# Refining a helical minibinder against a thermonuclease

The starting design is a 72-residue minibinder that rests its first and third helices against a thermonuclease from Planctomycetota. The structures and outcomes described here are all computational predictions, and none comes from an assay.

The target sequence, which may be a single domain of the protein: MRIGLLVLLFTVGCDPASPVKTHTDTTSGNAVEIAGELERAMDGDSFWFCAHSGERLEIRLEGIDCPEKGQPFAEEAKTWLEQVTSGRTIWLLPVGKDKYGRTLANVHNGEIWINGESVRRGLAWHYVSFNKDGRLARLQMDAQEAQTGIWSDRQPIPPWTYRKTHKRR

The starting binder: SEEEENDRKIMEAAKTFREVRLFIRAGNTDKKKIADFYSRAVKATKNKDPEVRSLGKRILKNLQAYIEKLKQ

Predicted starting complex, target first:
């Protein structure tokens, strides 16, 4: 039977003809989780997402900021994001949109809160200016104390500081 | 709200902890900064919120260990 091979070939991209508005848990009443798959990571904190409804979204992980390209751990953060989402359903809990139209979300893979685990592993900073989530603050403290990832560097440079000194005009 | 106030106090403690960790990693011995960190940590340990108190105790533990290390 060749049907199984065809199923494997189609799991990569969104079907733009699919109905939208169907979510895996639309009956909760409190929060709407959007189920889907990572299509492509741009970096450790942003990716294209293909919802099971067929909707395609550009996602920004809420409350965190990964190292910029050229900074230490930038590639590790992206690779880890790909590893924990590869071949898995992920769920978005949208919290808003940024000025570029990206969906700001908390994201999990059924086992791991990806936003928080990225911080705990020292692969992302808690972005305090735009997020006051005490869970992220505590996870960053844990990573700092353990000198994990970013915090293994004696003088880590925040991505927002790096962007100011490495801006392209 | 009470949740927003708790989050704000946690953010304040997290900022202090980050500053303390970077201060320690740099091997900085500025006594005025140590006293300021210590004062902020003690204040956090007296907060009405048990989560803020827990973070304050964490900051103090790090500072006290460093101060002892400086004495040999």
């Amino acid at each position: 039977m060749r049907i199984g091979l065809l199923v494997l070939l189609f799991t990569v991209g969104c079907d733009p003809a699919s109905p939208v508005k169907t979510h895996t848990d639309t009956t909760s009443g409190n929060a709407v989780e959007i189920a889907g798959e990572l299509e492509r990571a741009m970096d450790g904190d942003s990716f294209w997402f293909c919802a099971h409804s067929g909707e395609r979204l550009e996602i920004r992980l809420e409350g965190i900021d990964c190292p910029e390209k050229g900074q230490p751990f930038a590639e590790e953060a992206k690779t880890w994001l790909e590893q924990v989402t590869s071949g898995r359903t992920i769920w978005l809990l949208p919290v808003g949109k940024d000025k570029y139209g990206r969906t700001l979300a908390n994201v999990h893979n059924g086992e791991i809160w990806i936003n928080g685990e990225s911080v705990r592993r020292g692969l992302a900073w808690h972005y305090v200016s735009f997020n006051k989530d005490g869970r992220l603050a505590r996870l960053q403290m844990d990573a700092q104390e353990a000198q994990t990832g970013i915090w293994s560097d004696r003088q880590p440079i925040p991505p927002w500081t790096y962007r100011k000194t490495h801006k392209r005009r | 709200s009470e949740e927003e106030e708790n989050d704000r106090k946690i953010m304040e403690a997290a900022k202090t902890f980050r500053e303390v960790r970077l201060f320690i990693r740099a091997g900085n011995t500025d006594k005025k900064k140590i006293a300021d960190f210590y004062s902020r940590a003690v204040k956090a340990t007296k907060n009405k919120d048990p989560e803020v108190r827990s973070l304050g105790k964490r900051i103090l533990k790090n500072l006290q260990a460093y101060i002892e290390k400086l004495k040999q």

Helix 1 runs across both loop and helical parts of the target. Near its beginning, binder Asp7 and Met11 lie against target Lys132, with Met11 also reaching His126. In the middle, binder Phe17 covers target Met141, Gln144 and Glu145, and binder Arg18 meets Trp125 and Gln144. Toward its end, binder Leu22 rests on target Pro156, while binder Arg25 hydrogen-bonds to the backbone of Trp151 and Ser152.

Helix 3 faces a target helix. Binder Leu55 and Arg58 both sit against target Met141, and salt bridges link binder Glu51 to target Arg138 and binder Arg58 to target Asp142 and Glu145.

Each round is made on the parent sequence, meaning the best design so far, and is compared with it.

## Helix 1 and the target's loops

Round 1, Met11Asp, gives a predicted gain. The methionine lay against target His126 and Lys132, whereas the aspartate only grazes His126, Tyr127 and Val128. Reduced contact does not explain an improvement, though a shorter side chain may fit this loop more easily, and a negative charge may suit nearby Lys132. Asp11 enters the parent sequence.

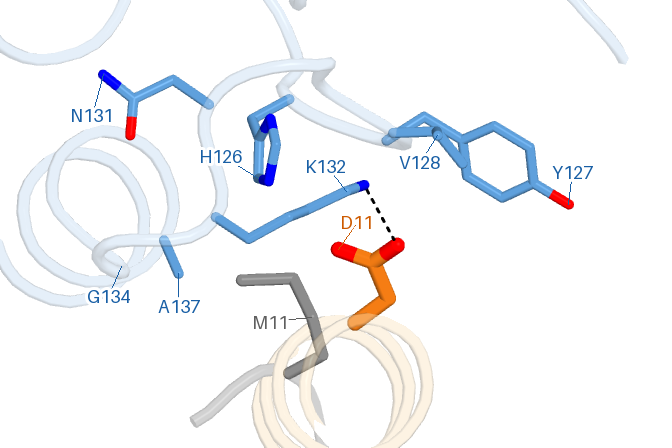
Met11Asp, with the old side chain in gray, the new one in orange, and target residues including His126, Val128 and Lys132 in blue. Here and below, any dashes link polar atoms that lie close in one sampled model; only those that persist from model to model count as bonds in the text.

In round 2, Leu22Gln ranks worse. Leucine offered a nonpolar surface to the ring of target Pro156, but glutamine merely brushes Arg154, Gln155 and Pro156. Binder Arg21 also loses its packing against target Gln144. A polar amide is probably a poorer partner for proline, and Leu22 stays.

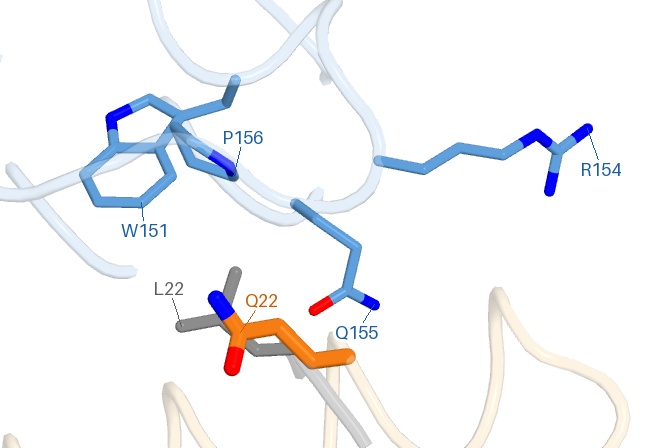
Leu22Gln beside target Trp151, Arg154, Gln155 and Pro156.

Round 3 makes Arg25Asp, and predicted affinity decreases sharply. The arginine lay along target Gln147 and Arg154, hydrogen-bonded to the Trp151 backbone, and bonded to Arg154 through its own backbone. With aspartate, the binder cannot be placed reliably. An acid looks attractive next to target Arg154, but aspartate is short and cannot donate a hydrogen bond to a backbone carbonyl, which may outweigh any relief of charge repulsion. Arg25 remains.

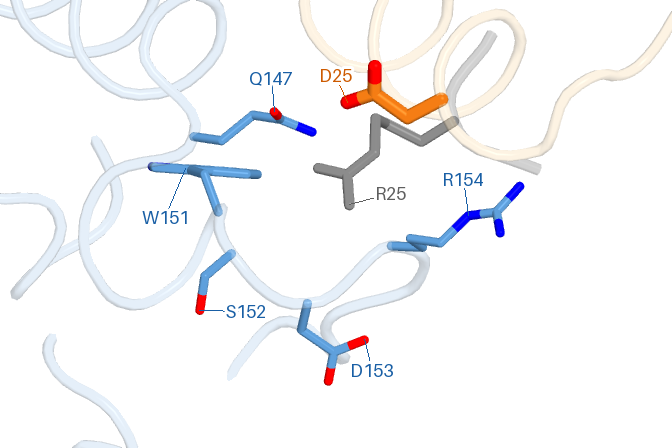
Arg25Asp with target Gln147 and the stretch from Trp151 to Arg154.

## Helix 3 and the surface around target Met141

Glu51Tyr, in round 4, brings a large predicted loss. The glutamate formed a salt bridge with target Arg138, and the variant has no dependable binding orientation. Tyrosine is neutral and much bulkier, so the missing charge pair is a likely cause, with crowding also possible. The change is dropped.

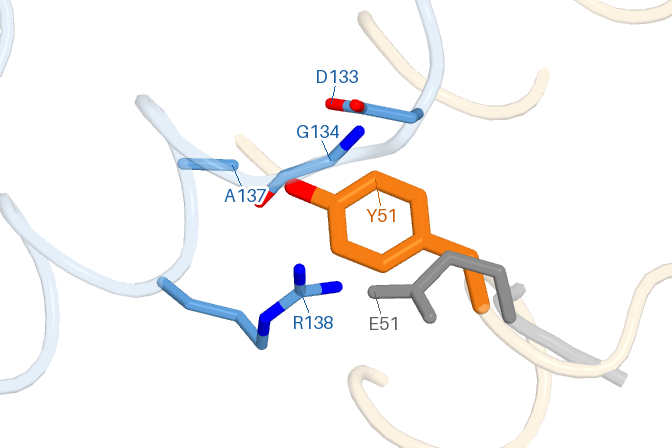
Glu51Tyr laid onto the parent's pose, near target Asp133, Gly134, Ala137 and Arg138.

Round 5 combines Ile10Val/Arg58Tyr/Asn62Ser and ranks far worse. In the parent, binder Ile10 skims target Lys132 and Gly134, Arg58 lies on Met141 while pairing with Asp142 and Glu145, and Asn62 hydrogen-bonds to Glu145. The variant's position is too uncertain to assign contacts. Losing the arginine's salt bridges is the obvious suspect, but this round cannot separate the changes, and none is kept.

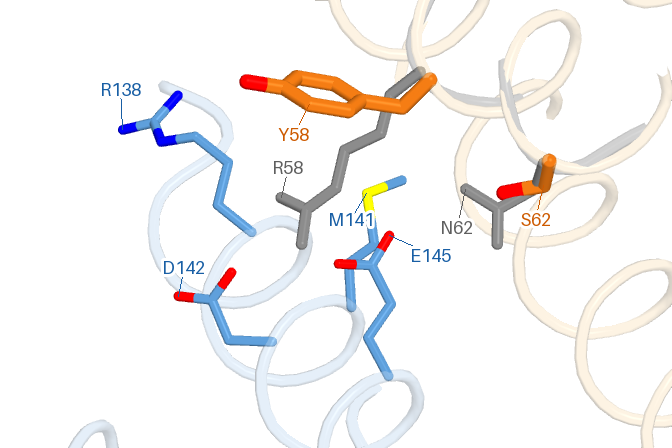
Arg58Tyr and Asn62Ser overlaid on the parent's pose, with target Arg138, Met141, Asp142 and Glu145.

With Asn62Asp alone in round 6, the design is far inferior by the score. Asparagine donated a hydrogen bond to target Glu145, while the aspartate variant finds no convincing placement. The two side chains are nearly the same size, so chemistry is the likely reason: a donor becomes a negative charge facing another negative charge. The parent retains Asn62.

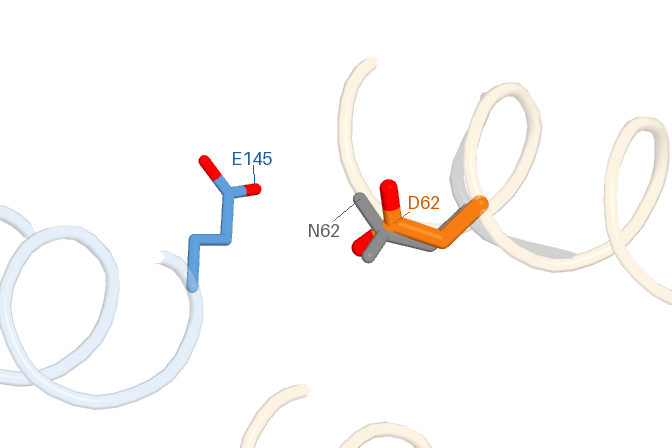
Asn62Asp superimposed on the parent's pose, opposite target Glu145.

Round 7 introduces Leu55Met, and predicted affinity increases. Leucine touched target Arg138 and Met141, whereas methionine packs against Met141 alone. No new contact accounts for the result, but a flexible, unbranched side chain may settle more comfortably against the target's methionine. Met55 is carried forward alongside Asp11.

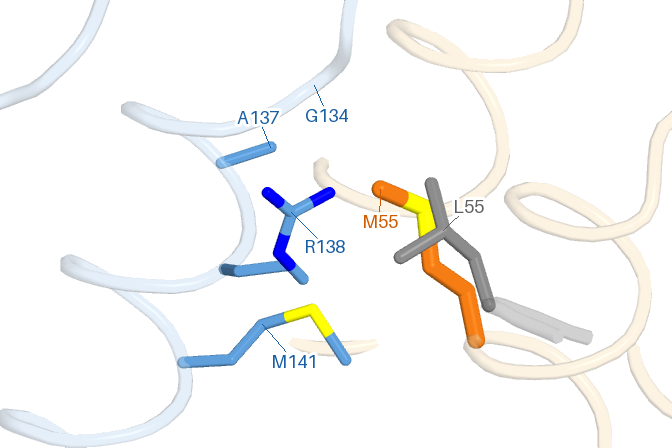
Leu55Met among target Gly134, Ala137, Arg138 and Met141.

Asp36Ser, in round 8, leaves the ranking essentially unchanged. This position is on binder helix 2, where neither side chain keeps up any contact with the target, so there is little for the interface to respond to. The parent sequence keeps Asp36.

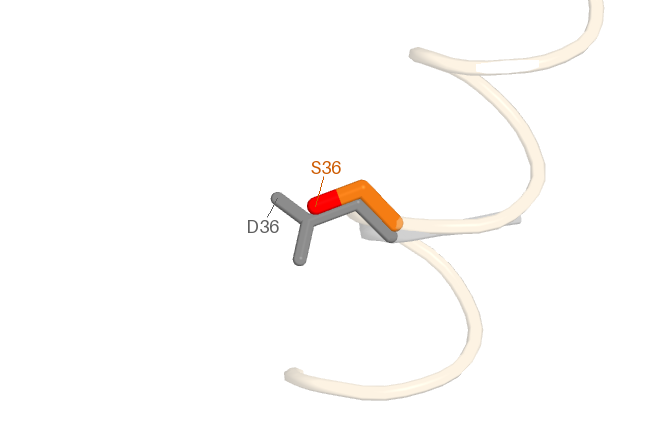
Asp36Ser on the binder, with no target residue near enough to draw.

Round 9 tries Met55Glu, and the result is a large predicted loss. Methionine supplied nonpolar contact with target Met141, and with glutamate no trustworthy complex emerges. Since leucine and methionine are both accommodated here, the likely problem is the cost of pressing a charged group against a hydrophobic side chain. Met55 stays.

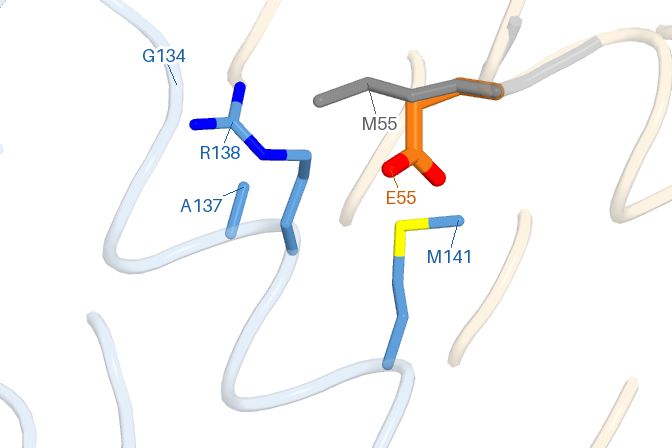
Met55Glu placed on the parent's pose, beside target Ala137, Arg138 and Met141.

## Helix 1 and the patch around target His126

In round 10, Ile10Ala/Arg18Gln/Ala26Val ranks far worse. Binder Arg18 lay against target Trp125, Gln144 and Trp151. The other two made only glancing contact, Ile10 with target Lys132, Gly134 and Ala137, and Ala26 with Gln155. The variant has no well-defined binding position. Lost packing at the interface or within the binder could be responsible, but no single change can be blamed, and all are discarded.

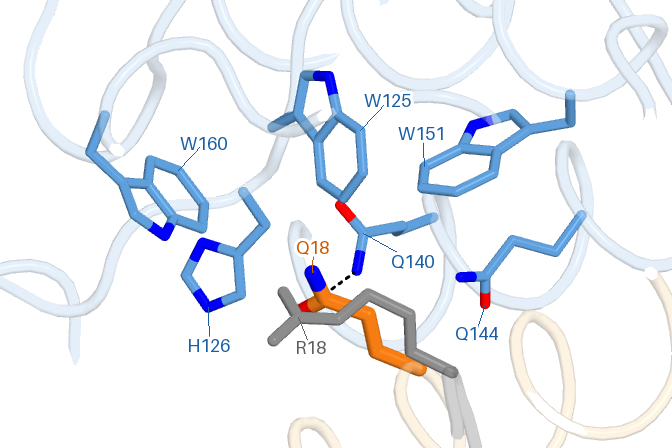
Arg18Gln with target residues including Trp125, Gln140, Gln144 and Trp151.

Round 11 makes Asp11Tyr, and predicted affinity decreases. Aspartate only brushed target His126 and Val128, while tyrosine packs against Val128, Ser129 and Lys132. As with the original methionine, a larger side chain makes more contact yet ranks below aspartate. This suggests that bulk is unhelpful beside this loop, and Asp11 is retained.

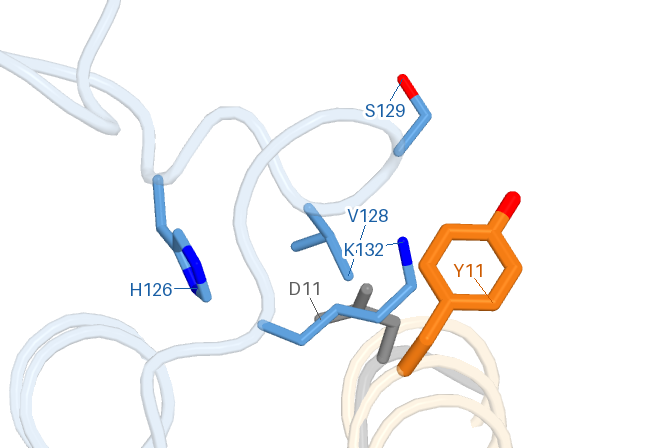
Asp11Tyr next to target His126, Val128, Ser129 and Lys132.

Round 12, Asp11Ile/Phe23Ala/Asn62His, is superior by the score. Binder Ile11 replaces the aspartate's light touch with packing against target His126, Lys132 and Ala137. His62 preserves the hydrogen bond to target Glu145, and position 23 has no lasting target contact before or after.

Contacts shift along helix 1 as well. Binder Asp7 moves from target Lys132 to Gly134, Ile10 settles on Gly134, and Ala14 meets Ala137, while Arg18 loses its packing against Trp125 and Gln144. A compact hydrophobic residue at position 11 may help seat the helix, but its contribution is not isolated. All three changes join the parent sequence.

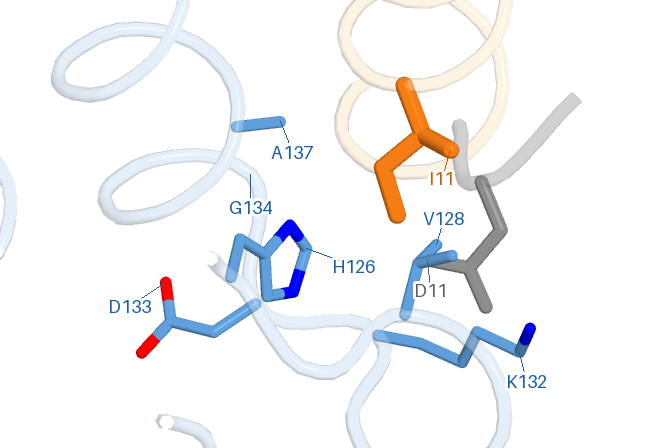
Asp11Ile amid target His126, Val128, Lys132, Gly134 and Ala137.

## The target helix around Gln144, and positions outside the interface

With Arg58His in round 13, predicted affinity decreases steeply. Histidine still touches target Met141, but the salt bridges to Asp142 and Glu145 disappear. Elsewhere, binder Ile11 loses target Ala137, while Asp7 gains a hydrogen bond to the Gly134 backbone and Met55 gains contact with Arg138. Histidine is shorter and mostly neutral, so the result points to arginine's charge and reach as the features that matter. Arg58 is kept.

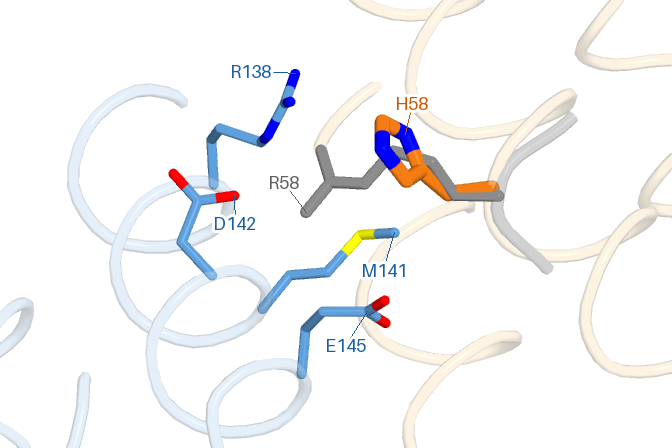
Arg58His facing target Arg138, Met141, Asp142 and Glu145.

Round 14 repeats Asp36Ser on the current parent sequence, and the two rank about level. Once again neither residue engages the target consistently, so the intervening changes appear not to have given this position a role in binding. Asp36 remains.

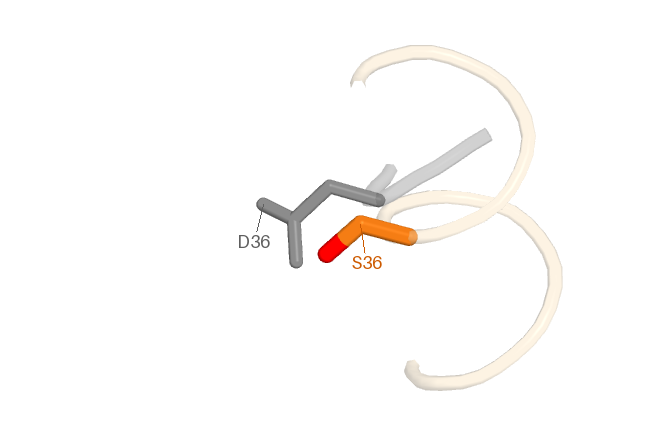
Asp36Ser, with the target too distant for any of its residues to appear.

Arg18Ser produces a predicted gain in round 15. By now the binder's arginine only skims target Gln140 and Gln144, and serine makes a hydrogen bond to Gln144. Trading a long, loosely engaged side chain for a short one with a defined partner plausibly explains the gain. Arginine packed more closely in earlier parents, so the benefit may depend on this background. Ser18 is carried forward.

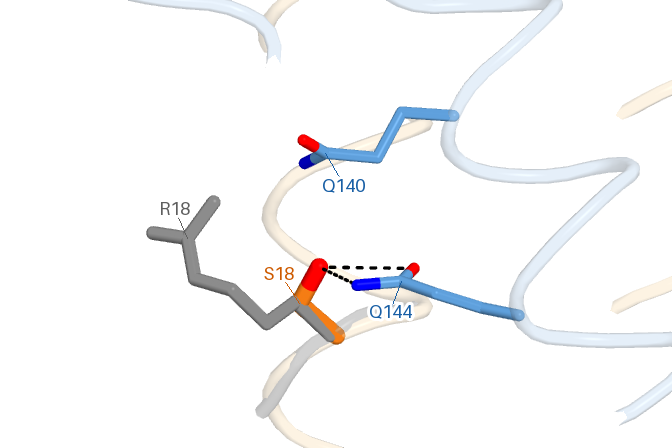
Arg18Ser alongside target Gln140 and Gln144.

Round 16, Phe37Leu, makes no appreciable difference to predicted affinity. Neither side chain at this helix 2 position has a persistent contact with the target, and leucine preserves the hydrophobic character that the binder's fold may need. The parent sequence holds on to Phe37.

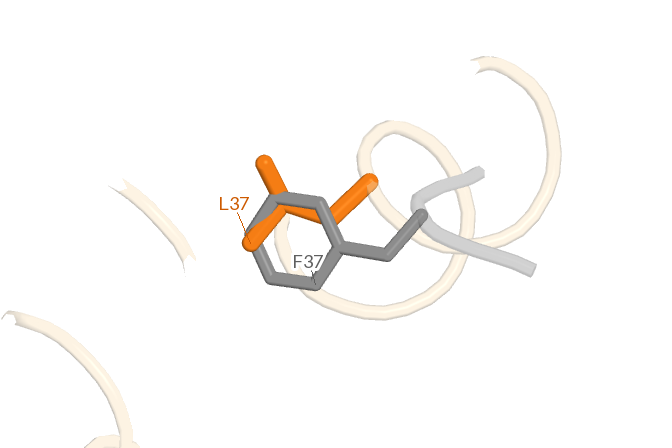
Phe37Leu on the binder, with no target residue in drawing range.

In round 17, Lys33Leu ranks about the same as the parent. Replacing a charge with a hydrophobic group is a substantial chemical change, but this helix 2 position has no regular target partner in either form, which probably explains the indifference. Lys33 stays.

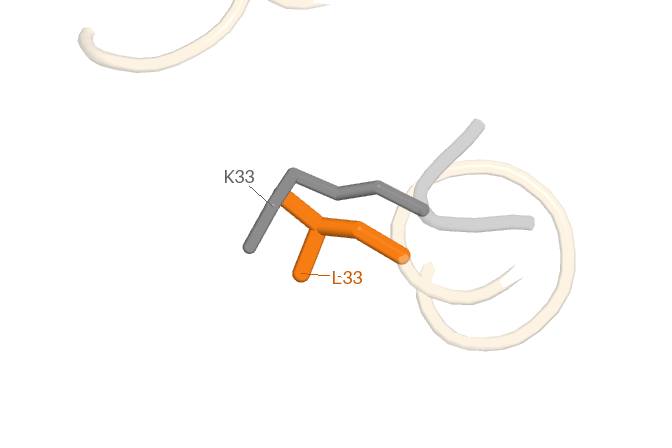
Lys33Leu, shown without target residues because none lies close enough.

## The ends of helix 1 and the contact with target Met141

Round 18 combines Asp7Ser/Arg25Gln/Met55Ile and is inferior by the score. Binder Asp7 lay on target Gly134, near the like-charged Asp133, and serine instead hydrogen-bonds to the Lys132 backbone. Gln25 removes the positive charge beside target Arg154 and keeps the packing there, along with the bond from its own backbone. It exchanges arginine's bond to the Arg154 backbone for bonds to those of Trp151 and Asp153. Ile55 still touches target Met141.

Elsewhere, binder Ala14, Lys15 and Leu22 gain contact with target Met141, Val128 and Trp151, respectively, but Ile10 loses Gly134 and Ile11 loses His126 and Ala137. That lost packing may outweigh the new hydrogen bonds, although the contacts do not reveal which change is responsible. None is adopted.

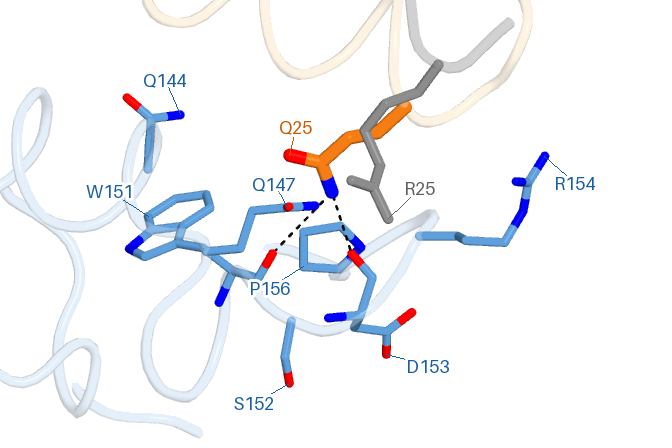
Arg25Gln with target Gln147, Trp151, Asp153, Arg154 and their neighbors.

## The whole interface

The best design overall is the one from round 15. It differs from the start by Met11Ile/Arg18Ser/Phe23Ala/Leu55Met/Asn62His, ranks far better, and has a confidently predicted interface.

Its sequence: SEEEENDRKIIEAAKTFSEVRLAIRAGNTDKKKIADFYSRAVKATKNKDPEVRSMGKRILKHLQAYIEKLKQ

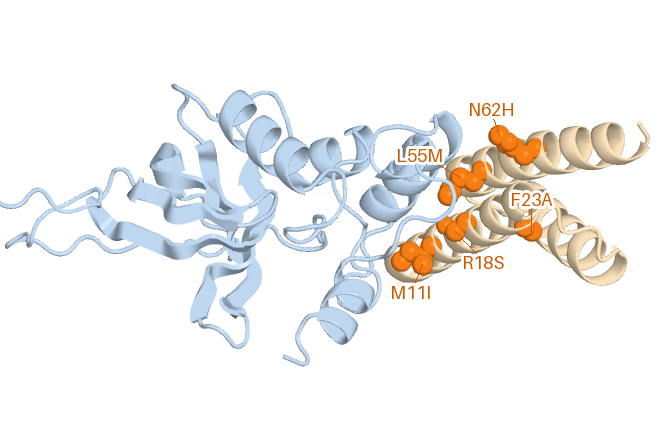
The final complex, with the target in pale blue, the binder in pale orange, and side chains that differ from the start as orange spheres.

The predictions favor a binder that covers target Met141 with nonpolar surface and matches the charges around it. Binder Phe17 and Met55 provide that cover, with methionine preferred to leucine at position 55; Phe17 is never varied. Position 51 favors an acid facing target Arg138, and position 58 an arginine that reaches both Asp142 and Glu145. Position 62 suits a hydrogen-bond donor for Glu145, such as histidine or asparagine.

Along binder helix 1, they favor a compact residue at position 11, with Ile10, Ile11 and Ala14 in the best design fitting against the small target residues Gly134 and Ala137. In that setting, serine at position 18 suits target Gln144. Leucine is preferred to glutamine at position 22, and the long donors Arg21 and Arg25 reach the target backbone between Trp151 and Arg154.

The predictions argue against acids at binder positions 25, 55 and 62, against giving up the salt bridges at 51 and 58, and against a bulky tyrosine at 11. The changes tried at helix 2 positions 33, 36 and 37 make little difference, so attention is better spent on the faces of helices 1 and 3 that meet the target.